The binder covered a mostly helical surface of an HTH cro/C1-type domain-containing protein from Xanthomonadaceae. Two phenylalanines and an alanine formed a hydrophobic patch there, bordered by three arginines and several polar side chains.

Target sequence: MSDERQQFSQRLAEAMRTLGYEPRPAVLFRLFNAKYRGRSVSFQTTSRWLNGHSMPEQDKLQVLAALFGIEPQVLRFGKDSKHRVAETQAAWPSGTGARERQVIEAFLALPPKRRELVGELVKALSKT

Starting minibinder, 79 residues: SRAELIREARRVRRRLGPPYRAKFAEFIDHLQEILDDDDDDNDDEQLDNIIDLFEMAIEDFEDSPEAQRGLRRILRRLQ

This is the structural model for those sequences.
Amino acid sequence: MSDERQQFSQRLAEAMRTLGYEPRPAVLFRLFNAKYRGRSVSFQTTSRWLNGHSMPEQDKLQVLAALFGIEPQVLRFGKDSKHRVAETQAAWPSGTGARERQVIEAFLALPPKRRELVGELVKALSKT
Amino acid sequence: SRAELIREARRVRRRLGPPYRAKFAEFIDHLQEILDDDDDDNDDEQLDNIIDLFEMAIEDFEDSPEAQRGLRRILRRLQ
Repeated sequence: MSDERQQFSQRLAEAMRTLGYEPRPAVLFRLFNAKYRGRSVSFQTTSRWLNGHSMPEQDKLQVLAALFGIEPQVLRFGKDSKHRVAETQAAWPSGTGARERQVIEAFLALPPKRRELVGELVKALSKT
Repeated sequence: SRAELIREARRVRRRLGPPYRAKFAEFIDHLQEILDDDDDDNDDEQLDNIIDLFEMAIEDFEDSPEAQRGLRRILRRLQ
């Protein structure tokens, strides 16, 4: 029994209900394909997502998250997931090295005011 | 049966005019995909998916009473 897929299906159904949609394959099929700009998914694909038989690919997860106003990682892993800083490495852009990760982690450890200052510096340098 | 369900759907399709005939062919493709999916514990879940697909199709064919009648006739046999 795939607990991860079942928990995903439950979170997807709850996200749909939160916006007032019935968590039925037909409803998701219409919503998803109206927004997704790639090749349309089949009716059975949306059924498999809602019934806990498959996980969406990353591009499709992004669309689902956007449809229901929830972060992709929350939809994929849940709110009290033990996927902490170490698991965010799976979401790092390809080619992100240990030094880049250390810099980002140090940034996130800064107090809010200092984080804001660093963010403004990065913005200013990016325009150069 | 699976083969009987598809045959009934094709009978309905053959009676439709060109704009609805093509649209109904898409419905049949969706139905075939559900029937071809071979997961464990499928019988009740598969039936629920088929019913959901038929209910969506009845809505999609609101401009074709003939398509709706055919879909509803088949749906009654499923329930």

All structures and binding outcomes described here were computed, and none came from an assay.

At the start, H30 and I34 on the binder's second helix, with D52, L53 and M56 on its third, surrounded target F43. Acidic binder residues paired with target R24, R30 and R48. Each variant was made from, and compared with, the best design up to that point, called the parent. All swaps were in the binder.

## I34V and E45D

Together, I34V and E45D appeared detrimental to predicted binding. On the second helix, valine still rested against target F43, as isoleucine had. On the third, E45 had lain against target N51 and H53 and hydrogen-bonded to the latter, whereas aspartate, one methylene shorter, held no lasting contact. Binder D52 gained packing against target R24, while binder E55 lost its salt bridge to it. Lost reach at position 45 was a plausible cause, although neither swap was tested alone. The parent was retained.

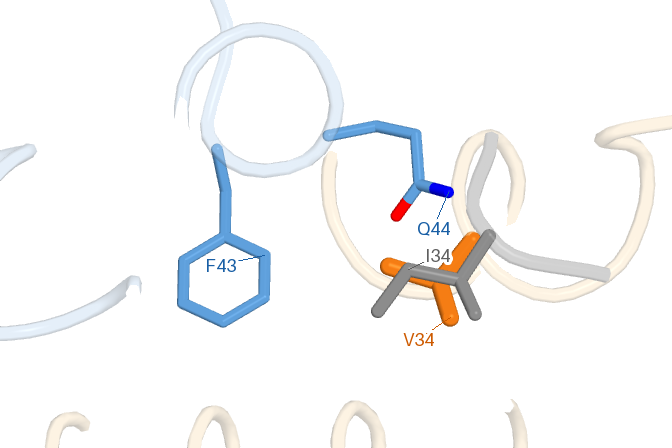
I34V beside target F43 and Q44, with the old side chain in gray, the new one in orange and target residues in blue. Throughout, dashed lines are the polar contacts of just the one model drawn; the text follows the consensus of the predictions, so the two can differ.

## E33G and M56I

In the model, the E33G/M56I variant seemed to bind far less strongly than the parent. Binder E33 had hydrogen-bonded to target S42 and leaned on target Q44, while binder M56 had spanned target A26, F29, R30 and F43. The variant could not be placed reliably, leaving its contacts unknown. Glycine removes the side chain and tends to loosen helices, and isoleucine branches close to the backbone, so either could have contributed. Both were discarded.

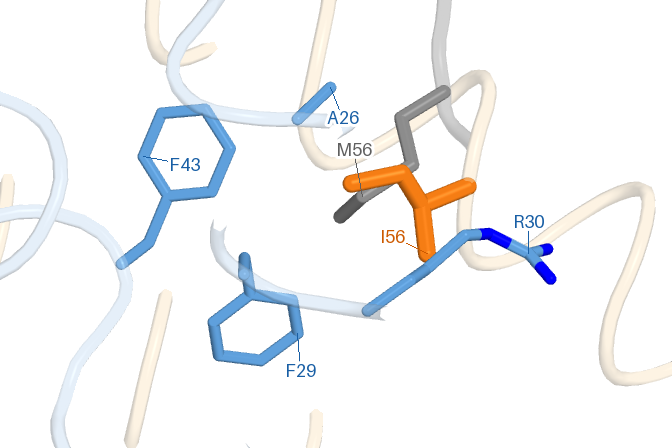
M56I with target A26, F29, R30 and F43.

## D39W

Where D39W was made, the binder's predicted affinity was preserved. This loop aspartate had only grazed target H53, and tryptophan found no stable partner. A large aromatic ring generally helps when it can be buried, and this position apparently offered little opportunity. The swap was not carried forward.

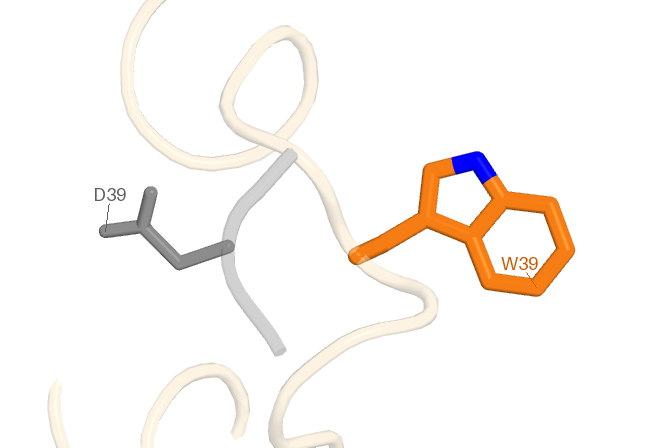
D39W, with the old binder laid onto the new pose and no target residue near enough to be drawn.

## E33Y and D37Q

E33Y with D37Q appeared severely detrimental to modelled binding. Both original residues had packed against target Q44. Binder E33 had also hydrogen-bonded to target S42, and binder D37, in the loop, had formed a hydrogen bond with target Q44 and a salt bridge with target R48. No dependable arrangement emerged for the variant. Removing two carboxylates and adding a bulky ring may have disrupted this polar network, and the parent was kept.

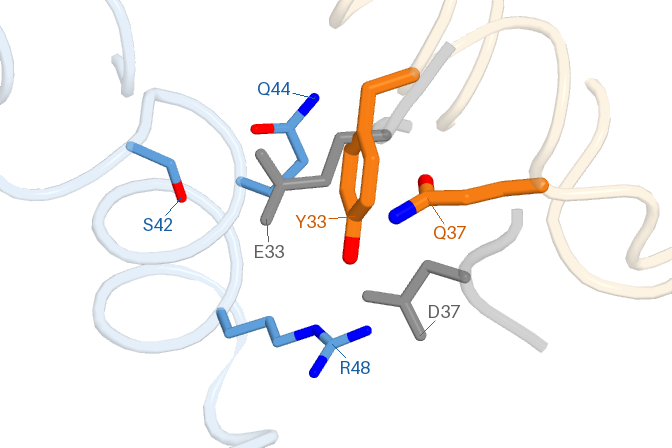
E33Y and D37Q near target S42, Q44 and R48.

## D52Q

The D52Q variant was predicted to bind less strongly than the parent. From the third helix, D52 had formed a salt bridge with target R24, hydrogen-bonded to the backbone of target A26, and packed against target A26 and F43. Glutamine kept the hydrogen bond and packing, but met the arginine without a complementary charge, which probably accounted for part of the decline. Nearby packing also shifted: binder I34 gained target Q44, binder N49 gained target F43 as binder H30 lost it, and binder M56 lost target A26. Aspartate stayed.

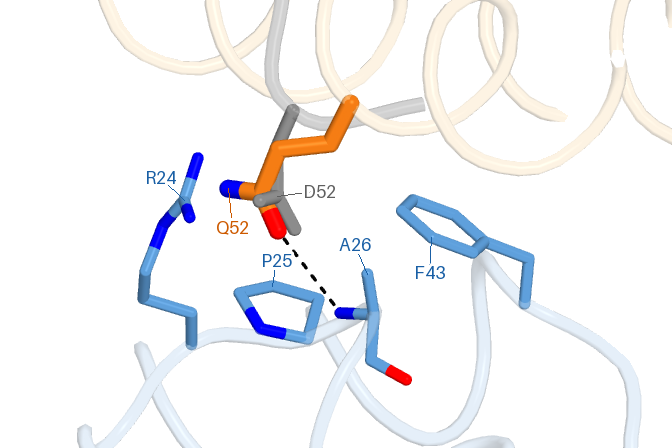
D52Q among target R24, P25, A26 and F43.

## E45L and M56Q

With E45L and M56Q, computed affinity fell steeply, and the binder had no well-defined position on the target. Leucine could not reproduce the side-chain hydrogen bonding of E45, which had engaged target H53. Glutamine is about as long as methionine, but would bring a polar amide to the rings of target F29 and F43. The two effects could not be separated, and neither swap was kept.

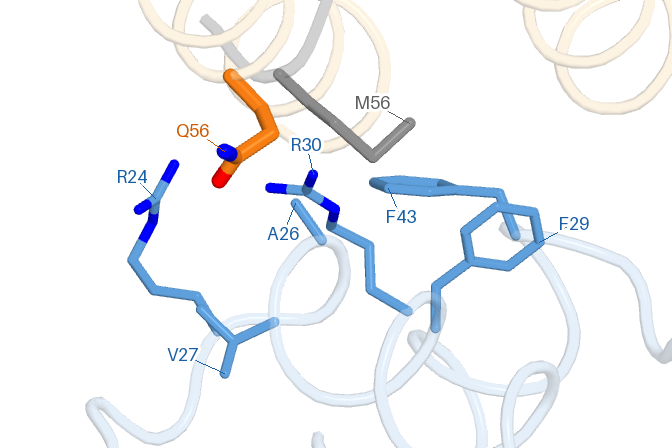
M56Q with target R24, A26, V27, F29, R30 and F43.

## M56L

M56L appeared detrimental to predicted binding. Leucine still contacted target A26, F29, R30 and F43, but the backbone hydrogen bond between binder position 56 and target R30 disappeared. Hydrophobicity alone therefore seemed insufficient: the flexible, unbranched methionine may have fitted the patch in a way that a branched side chain could not. Methionine was retained.

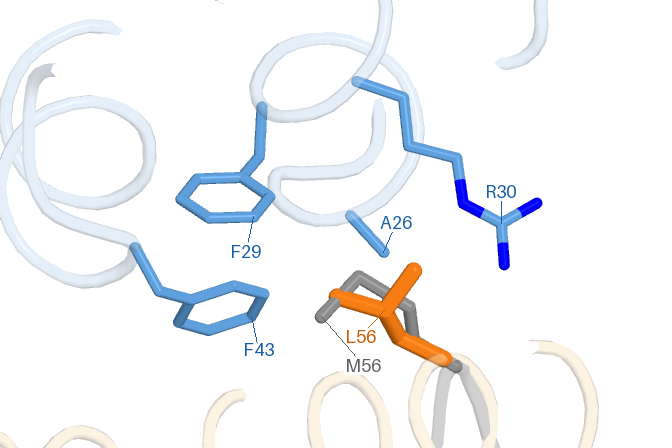
M56L against target A26, F29, R30 and F43.

## I34T and N49I

The I34T/N49I variant seemed, by computation, to bind much more weakly than the parent. Threonine gave up the contact of I34 with target F43 and only brushed target Q44. On the third helix, isoleucine replaced the hydrogen bond from N49 to target S47 with packing against target F43, Q44 and S47. Binder H30 lost target F29 and F43, and binder E33 lost its bond to target S42, although binder E59 gained a salt bridge with target R24. The pattern suggested that the second helix had loosened its hold, and the pair was dropped.

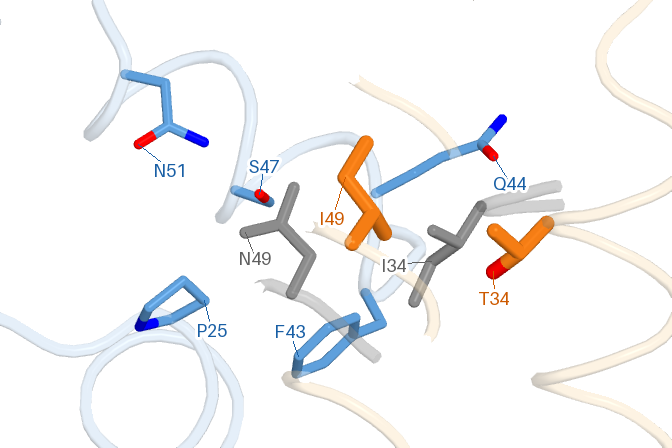
N49I and I34T with target P25, F43, Q44, S47 and N51.

## P19A and D60Y

Where P19A and D60Y were made, predicted affinity dropped sharply. Position 19, on the second helix, had no persistent target contact as either proline or alanine. D60, on the third, had formed a salt bridge with target R30, and tyrosine offered no steady contact in its place. The lost charge pair was the visible change, but an effect of the proline swap on the binder's own shape could not be excluded. The parent stood.

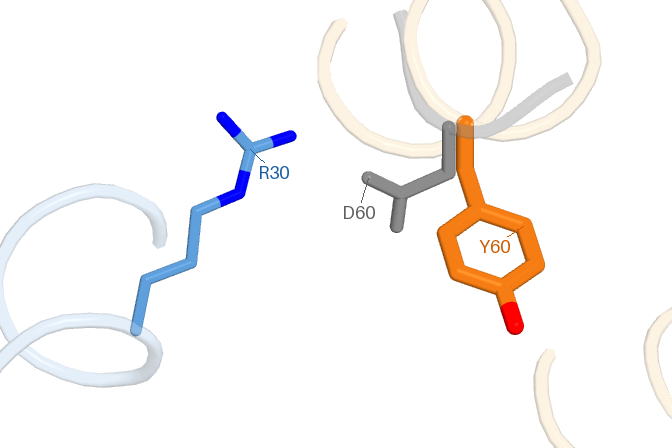
D60Y near target R30.

## D37Q

On its own, D37Q appeared detrimental to computed binding. Aspartate had hydrogen-bonded to and packed against target Q44 while pairing with target R48; the longer, neutral glutamine only skimmed both. The decline was smaller than with E33Y also present, suggesting that the tyrosine had added a cost of its own. The swap was not adopted.

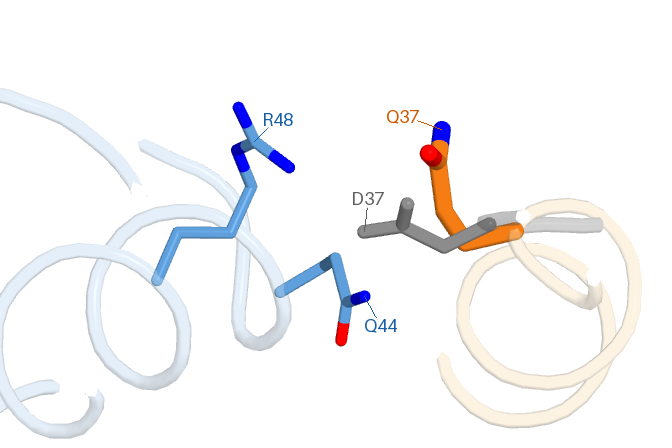
D37Q beside target Q44 and R48.

## N49H

The N49H variant was predicted to bind far less strongly than the parent. Asparagine had hydrogen-bonded to target S47, whereas the histidine variant yielded no trustworthy complex. A rigid imidazole ring may have been too large for this position, although there were no new contacts from which to confirm crowding. The parent was unchanged.

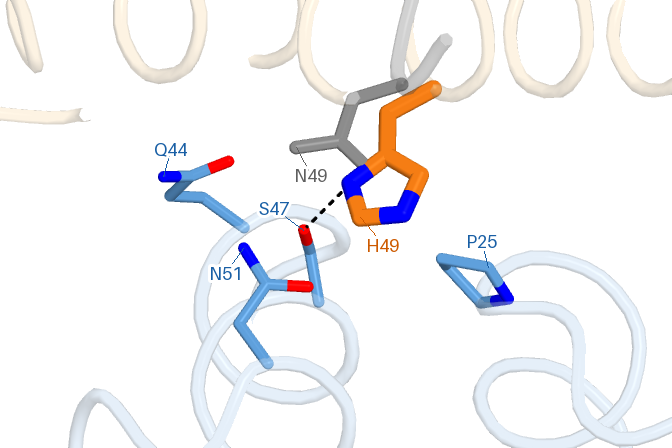
N49H among target P25, Q44, S47 and N51.

## N49S

Where N49S was made, the binder's predicted affinity climbed. Serine preserved the hydrogen bond to target S47, and binder I34 gained packing against target Q44. A smaller polar side chain may have let the surfaces settle together while still satisfying the target hydroxyl, a reading consistent with the losses in the histidine and isoleucine variants. The N49S design became the parent.

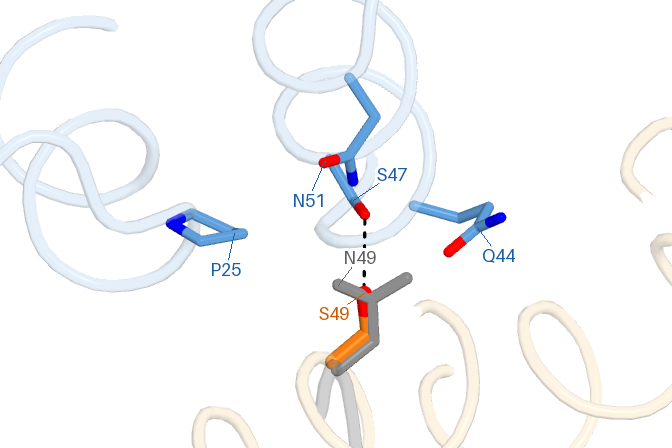
N49S among target P25, Q44, S47 and N51.

## D37Y

D37Y appeared detrimental to modelled binding relative to the new parent. Tyrosine lay against target R48 and hydrogen-bonded to it, but the salt bridge and the contacts with target Q44 were gone. As with glutamine, a larger neutral residue seemed a poor substitute for a short carboxylate that engaged both partners. D37 was kept.

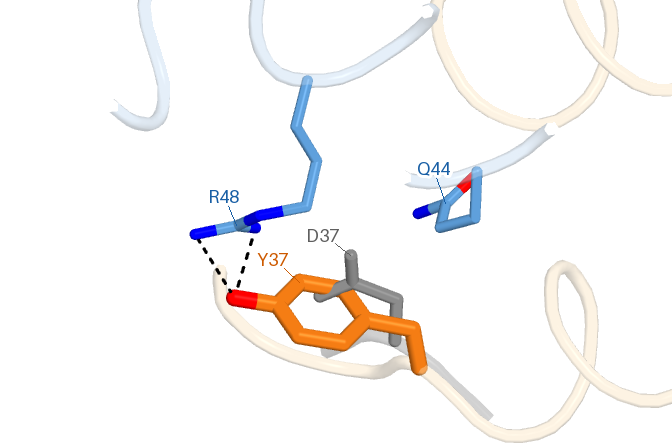
D37Y beside target Q44 and R48.

## M56I

In the model, the M56I variant seemed to bind much less strongly than the parent. Methionine had covered target A26, F29, R30 and F43, but with isoleucine no reliable binding mode was found. This swap was thus sufficient for a large loss without E33G. Since leucine had cost less in the earlier parent, branching next to the backbone was probably especially hard to accommodate. The swap was rejected.

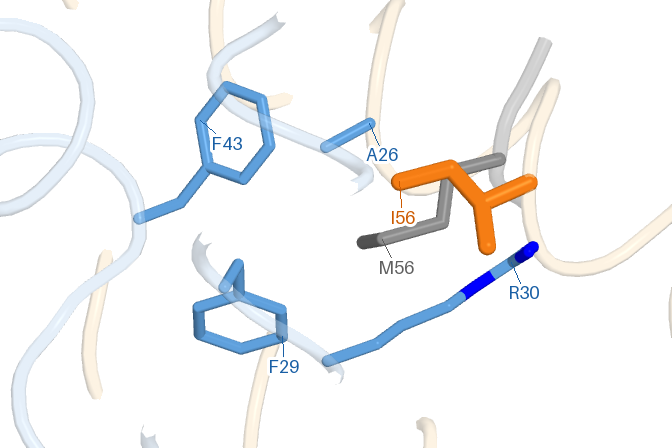
M56I shown with target A26, F29, R30 and F43.

## L53V and M56Q

With L53V and M56Q, expected affinity fell markedly. Binder L53 and M56, about a turn apart on the third helix, had both pressed against target F43, and the variant's placement was uncertain. Shortening one side chain and making the other polar plausibly thinned the hydrophobic cover of that ring. Both variants containing M56Q fared badly, but neither isolated it. The parent remained.

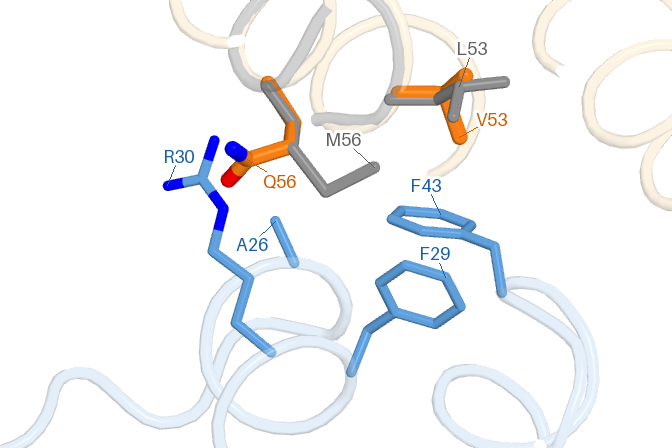
M56Q and L53V with target A26, F29, R30 and F43, the variant laid onto the earlier design's pose.

## L53Y and E55D

L53Y with E55D appeared strongly detrimental to predicted binding. In the parent, L53 sat against target F43, while E55 made only marginal contact with target R24. The variant did not dock convincingly. Tyrosine may have crowded the hydrophobic patch, while aspartate has less reach than glutamate and is less favorable in a helix. Their shares of the loss were unresolved, and neither was carried forward.

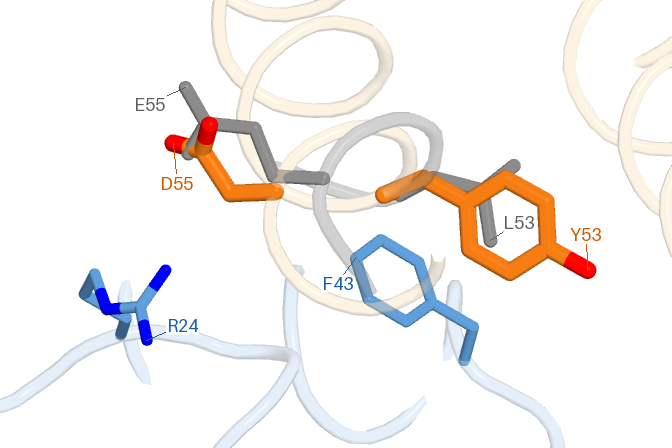
L53Y and E55D near target R24 and F43.

## E59L

The E59L variant was computed to bind less strongly than the parent. On the third helix, glutamate had formed a salt bridge with target R30, whereas leucine made no sustained contact. The backbone hydrogen bond between binder M56 and that arginine also vanished, so the carboxylate may have helped to orient it. Glutamate was retained.

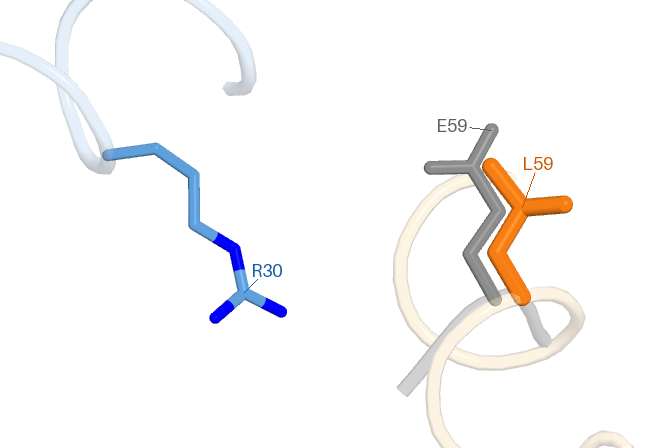
E59L near target R30.

## D52M

Where D52M was made, modelled affinity dropped steeply, and the complex was too uncertain for contacts to be assigned. Methionine lacks the carboxylate that had paired with target R24 and is a poor hydrogen-bond partner for the backbone of target A26. Glutamine had kept that backbone bond and cost less, which suggested that both charge and hydrogen bonding mattered here. The swap was discarded.

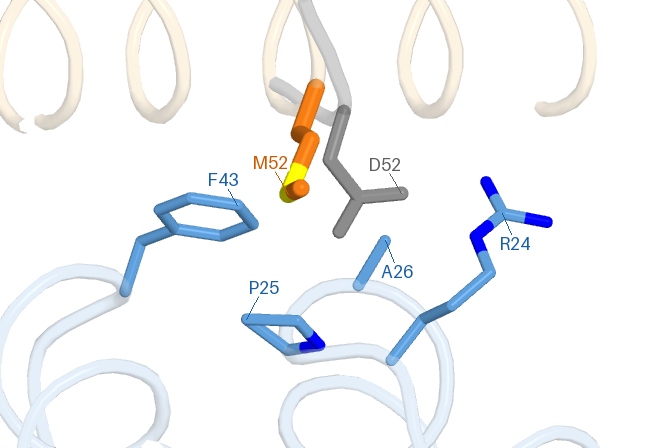
D52M among target R24, P25, A26 and F43.

## H30Q and I34V

Together, H30Q and I34V appeared beneficial to predicted binding. H30 had packed against target F29 and F43, which glutamine touched only lightly, and valine kept the contacts of I34 with target F43 and Q44. These contacts did not explain the gain. I34V had earlier accompanied a loss when paired with E45D, and neither of the present swaps could be credited alone. Both were carried forward.

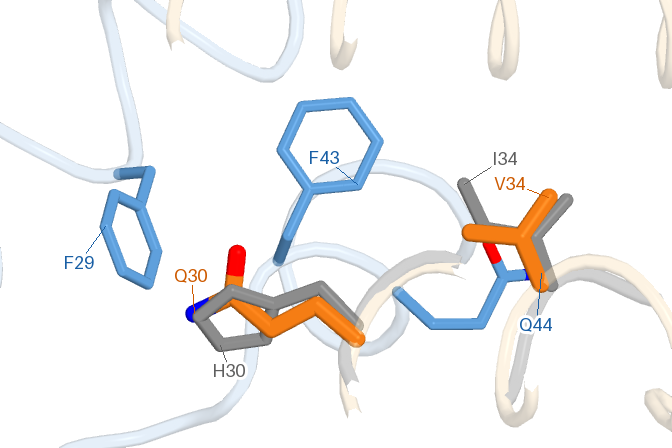
H30Q and I34V with target F29, F43 and Q44.

## Final design

The best design overall carried H30Q, I34V and N49S. It was predicted to bind more strongly than the starting binder, through a confidently modelled interface that also included a salt bridge between binder D39 and target R48.

Final sequence: SRAELIREARRVRRRLGPPYRAKFAEFIDQLQEVLDDDDDDNDDEQLDSIIDLFEMAIEDFEDSPEAQRGLRRILRRLQ

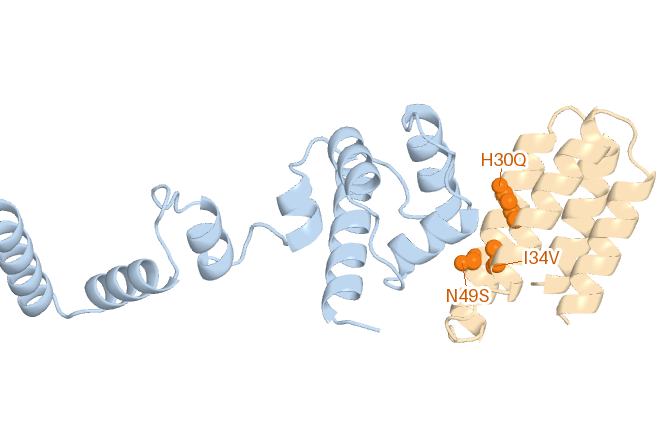
The whole final complex, with the target in pale blue, the binder in pale orange and the side chains that differ from the start as orange spheres.

## What the predictions favored

The predictions favored a closely fitted hydrophobic center around target F43. Methionine was preferred at binder position 56, where it also reached target A26, F29 and R30. It was supported by leucine at 53 and an aliphatic residue, valine or isoleucine, at 34. At binder position 49, a small hydrogen-bonding serine best suited target S47. Close packing by binder position 30 seemed dispensable, at least with glutamine there and valine at 34.

Around that center, they favored carboxylates facing the arginines: binder D52 for target R24 and the backbone of target A26, binder D37 for target R48 and Q44, and binder E59 for target R30. Binder D60 also paired with target R30, and binder E33 and E45 hydrogen-bonded to target S42 and H53, respectively, although these three were changed only in double swaps.

The changes to avoid in the binder were branched side chains at 56, a bulky ring at 49, and neutral replacements at 37, 52 or 59. Less certainly, the paired swaps also argued against polar residues at 34 or 56 and against changing the size of the side chain at 53.